Redesigning an antibody Fv against the Halorhodospira ribonuclease P protein

The starting design is an antibody Fv that sits across an arginine-rich face of the ribonuclease P protein component from Halorhodospira. Its heavy CDR-H3 reaches over a helix and the neighbouring strands, while acidic light-chain residues meet the arginines alongside. The structures and every effect on binding described here come from computation, not experiment.

Target: MSADERFPRGARLLRRREFEGVLRAPEWRTANRYFRVSARQNQCGRPRLGLAVPKRVLRLAIQRHRVKRIIRESFRVRQGGLPDHDFVVGVRGAVAEADNATLFSALEELWAHARGRPCDGS

Starting design: VH: EVQLVESGAEVKKPGSSVKVSCMASGGSFRGYFYSWVRQAPGQGLEWMGGINTGLGRANYAQKFQGRVTITADASTSTVYMELSSLRSEDTAVYYCARINWLVVDDNTTSVIDVWGQGTTVTVSS VL: QSALTQPASLSGSPGQSITISCSGSSSKDIDWDEVSWYQQHPGKAPKLIIYDVDNRPSGVSDRLSGSKSGTTASLTISGLQAEDEADYYCSSEASDGGYVFGGGTKLTVL

Numbering runs sequentially along each chain. Heavy W101 lies along target R29, T30 and A31 and reaches R36. Light E34 pairs with target R36, light E93 with target R36 and R92, and light D52 with target R56.

We begin with heavy V103L in CDR-H3, where the valine rests against target L23 and R24 on the helix. As far as predicted binding goes, the substitution is beneficial, and it is carried forward. Leucine packs against target R16 and L23 and makes a backbone hydrogen bond to R16. Heavy D106 gives up its salt bridge to target R16 but escapes the like charge of target E20. The longer side chain probably seats the loop better.

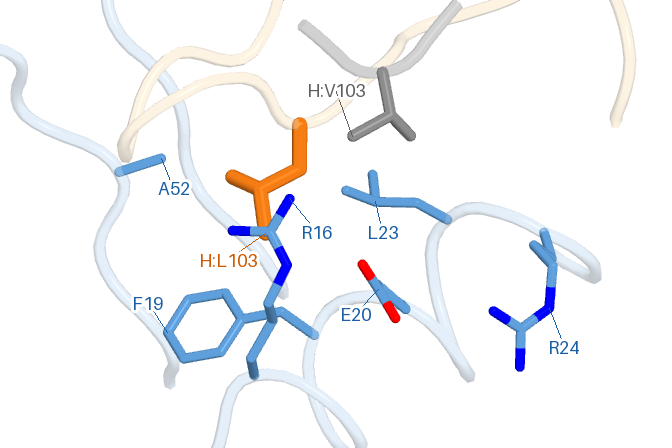
Heavy V103L beside target R16, F19 and L23, with the old side chain gray, the new one orange and target residues blue. Here and below, any dashes link polar atoms that lie close in one sampled model; the discussion ignores those that don't recur across predictions.

Next come heavy N52P and I99L. The CDR-H2 asparagine hydrogen-bonds to the backbone of target R29, which the CDR-H3 isoleucine only grazes. Think of the pair as a large downgrade to predicted binding. No reliable pose emerges. Proline cannot supply that hydrogen bond and may distort the loop, though I99L could also contribute.

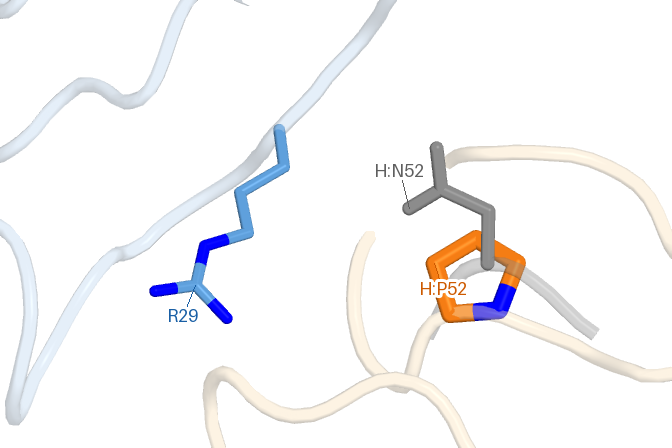
Heavy N52P near target R29, with the variant laid onto the earlier design's pose.

Another variant combines heavy Y32W, I99V and T108S. The CDR-H1 tyrosine touches target P26 and bonds to the R24 backbone, the isoleucine brushes target R29, and the CDR-H3 threonine packs against target L23 with a backbone bond to R36. This one is a drop, predicted to bind far worse. Its placement is uncertain, so we cannot assign blame, but serine lacks a methyl group that may matter beside target L23.

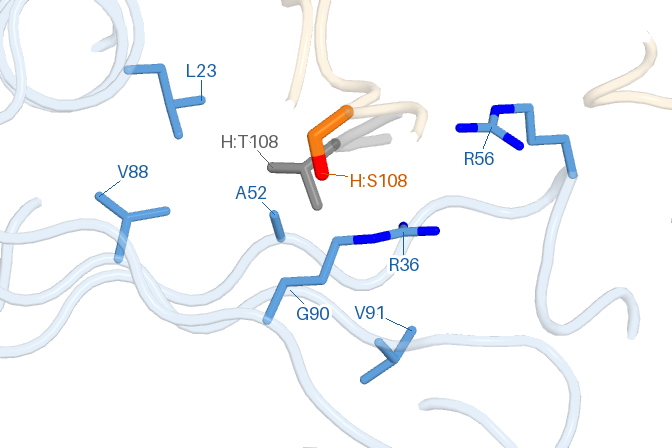
Heavy T108S among target L23, R36, V88 and G90.

Heavy L103W comes with light D31V and S95E. The leucine contacts target R16 and L23, the CDR-L1 aspartate bonds to the target G93 backbone, and the CDR-L3 serine lies against target R33. Looking at these together, the computed verdict is unfavorable. Tryptophan extends to target F19 and A52, and glutamate pairs with target R33. However, the bonds from heavy 103 to target R16 and light 31 to target G93 disappear, as does the salt bridge from light E93 to target R92. Those losses plausibly outweigh the gains.

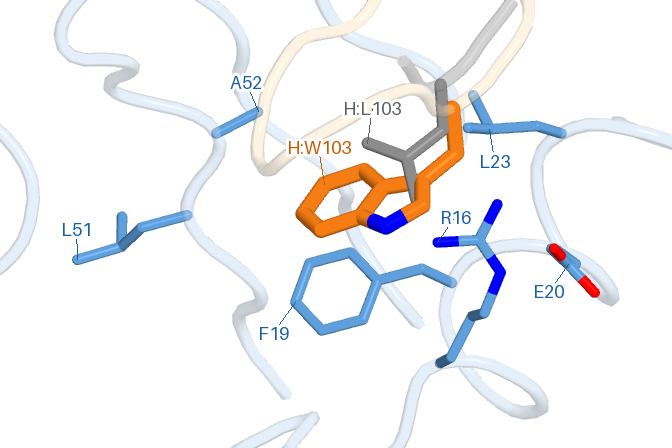
Heavy L103W beside target R16, F19, L23 and A52.

Now take heavy R30S, W101Y and S110D. The arginine skims target P26 and E27, the tryptophan covers target R29 through A31 plus R36 and V37, and the serine just reaches target R36. In the model, this binder falls far short of the running best and has no dependable pose. Losing the broad indole surface is a reasonable suspect, although it is not tested alone.

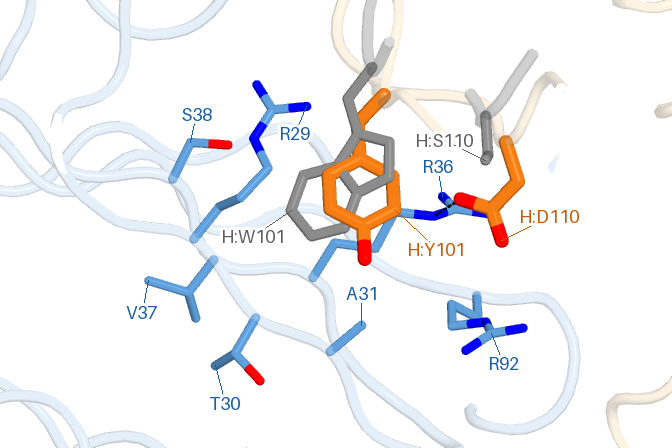
Heavy W101Y and S110D with target R29, T30, A31 and R36.

Heavy G54K and L55I are then joined by light D33F. Both CDR-H2 residues lightly touch the region around target W28 and R117, while the CDR-L1 aspartate makes a salt bridge and backbone bond to target R56. For this mutant, predicted binding is diminished. Lysine pairs with target E27 but approaches the like charge of target R40, and phenylalanine trades the salt bridge for packing on target R56, V57 and G93. The pose shifts, pulling heavy N52 off target R29 and heavy W101 off target T30, which probably explains the cost.

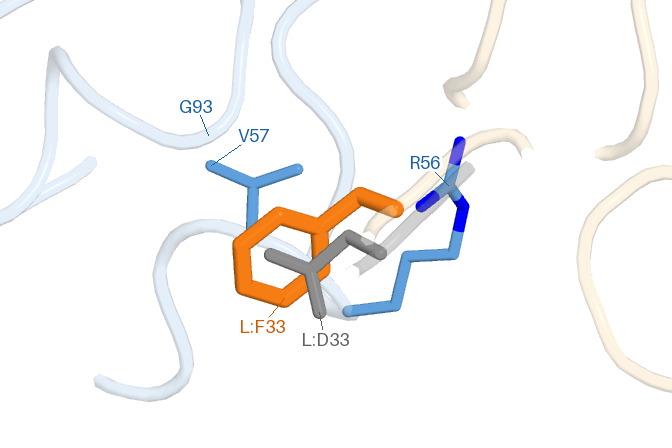
Light D33F beside target R56, V57 and G93.

Heavy N52G, heavy L103E and light D31Y replace residues that contact, respectively, the target's R29 backbone, its helix at R16 and L23, and its G93 backbone. As far as computed binding goes, the combination is severely detrimental. Without a trustworthy pose we can only speculate, but two hydrogen-bonding side chains are replaced and a charge is introduced where leucine packed.

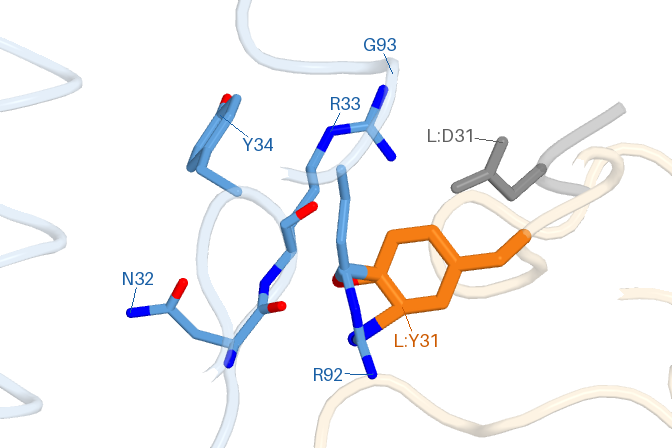
Light D31Y near target R33, R92 and G93.

Heavy S110L is paired with light S95N, replacing serines that brush target R36 and pack against target R33, respectively. Think of this as a steep downgrade in expected binding. The model finds no convincing placement. The modest original contacts do not explain that, though either site may have little room for a larger residue.

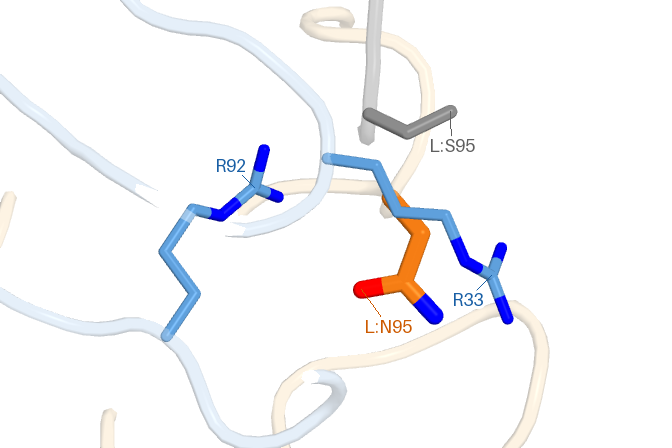
Light S95N near target R33 and R92.

We turn to heavy G54S and T108V. The glycine makes only glancing contact with target E27, W28 and R117, and the threonine sits against target L23 with its backbone bonded to R36. This variant is a keeper, predicted to bind far better, and becomes the running best. Serine packs against target W28 and bonds to the R29 backbone, while its own backbone bonds to target R117. Valine retains the threonine's contacts and adds target G90. A small polar group seems suited to the exposed strand, and a methyl in place of a hydroxyl to the nonpolar patch, but their contributions cannot be separated.

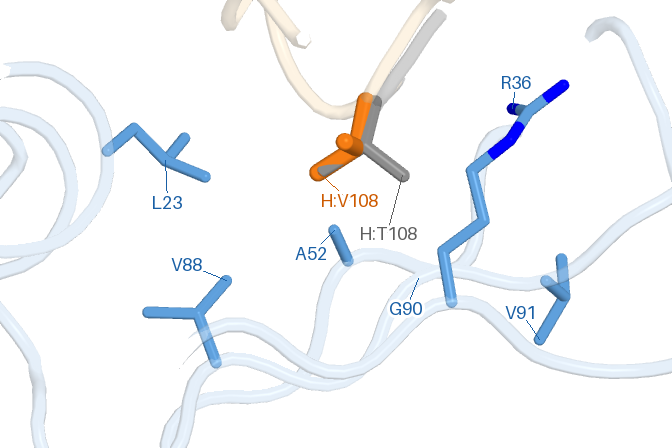
Heavy T108V among target L23, R36, V88 and G90.

The following variant carries heavy F33W, D105T and D106N. The CDR-H1 phenylalanine packs against target R29; in CDR-H3, D105 makes a backbone bond to target R16 and D106 rests on target P54. Here the predicted verdict is unfavorable. Tryptophan spreads onto target T30 and A31, and asparagine makes a backbone bond with target V53, but threonine scarcely reaches target R16 and heavy N52 loses its bond to target R29. Those lost bonds, and removing two negative charges near a basic surface, may be responsible.

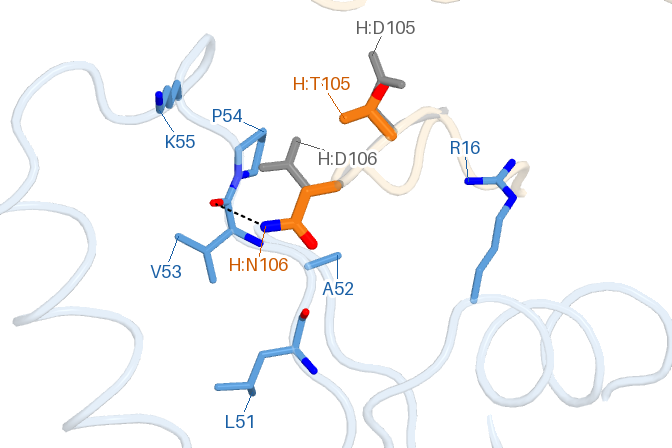
Heavy D105T and D106N near target R16, V53, P54 and K55.

Heavy S28N changes a CDR-H1 serine with no persistent target contact. This binder roughly matches the running best in predicted binding and is not retained. Asparagine just brushes target R24 and A25, and light D33 loses a backbone bond to target R56. The position is probably too peripheral to matter much alone.

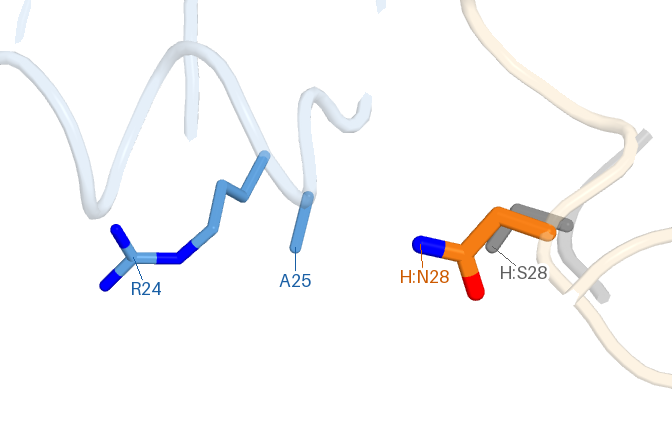
Heavy S28N near target R24 and A25.

Heavy N107T alters a CDR-H3 residue lying against target P54. The mutant's modelled binding is diminished. Threonine still packs against that proline, so the contacts offer no explanation; its branching might suit the loop's shape less well.

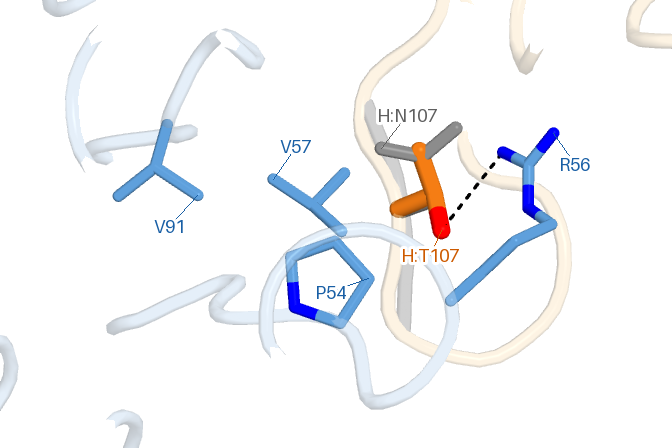
Heavy N107T near target P54, R56 and V57.

Heavy N100Y arrives with light K28H and D33Y. The CDR-H3 asparagine hydrogen-bonds to target R29, the CDR-L1 lysine grazes target E97, and the aspartate packs against target R56 with a backbone bond. For predicted binding, the set is strongly detrimental. Light Y33 adds target V57 and light H28 has no lasting contact. Heavy Y100 packs against target R24, the bond to R29 gone. Heavy W101 and D105 also lose backbone bonds to target R29 and R16, suggesting that CDR-H3 is unseated.

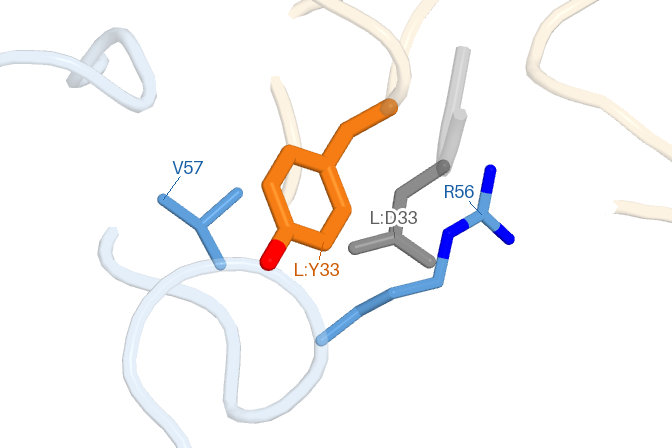
Light D33Y beside target R56 and V57.

Heavy S28N returns alongside heavy Y32Q and L102F. The serine and the CDR-H3 leucine have no consistent target contacts, while the tyrosine packs against target P26. Think of the combination as an upgrade to predicted binding, and it is kept. The new contacts are all faint: asparagine with target R24 through P26, glutamine with target P26 and R29, and phenylalanine with target L23. Heavy W101 loses its backbone bond to target R29, and heavy L103 its packing on target L23, so the contacts do not explain the gain. Since S28N alone was neutral, the other substitutions or their combination probably account for it.

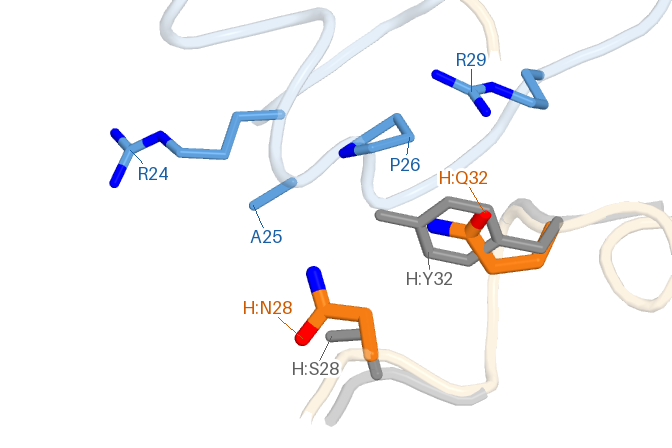
Heavy Y32Q and S28N near target R24, A25, P26 and R29.

This last variant is the best overall, with a confidently modelled interface and far better predicted binding than the start. It carries heavy S28N, Y32Q, G54S, L102F, V103L and T108V, with the light chain unchanged.

Final design: VH: EVQLVESGAEVKKPGSSVKVSCMASGGNFRGQFYSWVRQAPGQGLEWMGGINTSLGRANYAQKFQGRVTITADASTSTVYMELSSLRSEDTAVYYCARINWFLVDDNVTSVIDVWGQGTTVTVSS VL: QSALTQPASLSGSPGQSITISCSGSSSKDIDWDEVSWYQQHPGKAPKLIIYDVDNRPSGVSDRLSGSKSGTTASLTISGLQAEDEADYYCSSEASDGGYVFGGGTKLTVL

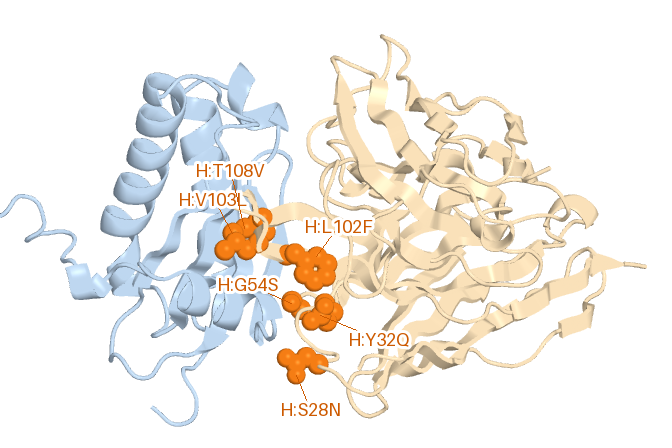
The whole final complex, with the target pale blue, the binder pale orange and side chains that differ from the start as orange spheres.

The predictions favor a binder that holds the strand around target R29 with small hydrogen-bonding side chains at heavy N52, S54 and N100, and with aromatic surface at heavy F33 and W101. Beside target R16, F19 and L23, they favor aliphatic residues, leucine at heavy 103 and valine at heavy 108. Against target P54, heavy 107 does better as asparagine than threonine. The retained light-chain acids E34, D52 and E93 meet target R36, R56 and R92, and light D31 holds the target G93 backbone.

Avoid trading these polar anchors for bulk, or adding a salt bridge at the expense of existing bonds. Variants that did so fared worse in the predictions even when they touched more of the target, although most carried several substitutions, so the case against any single one remains tentative.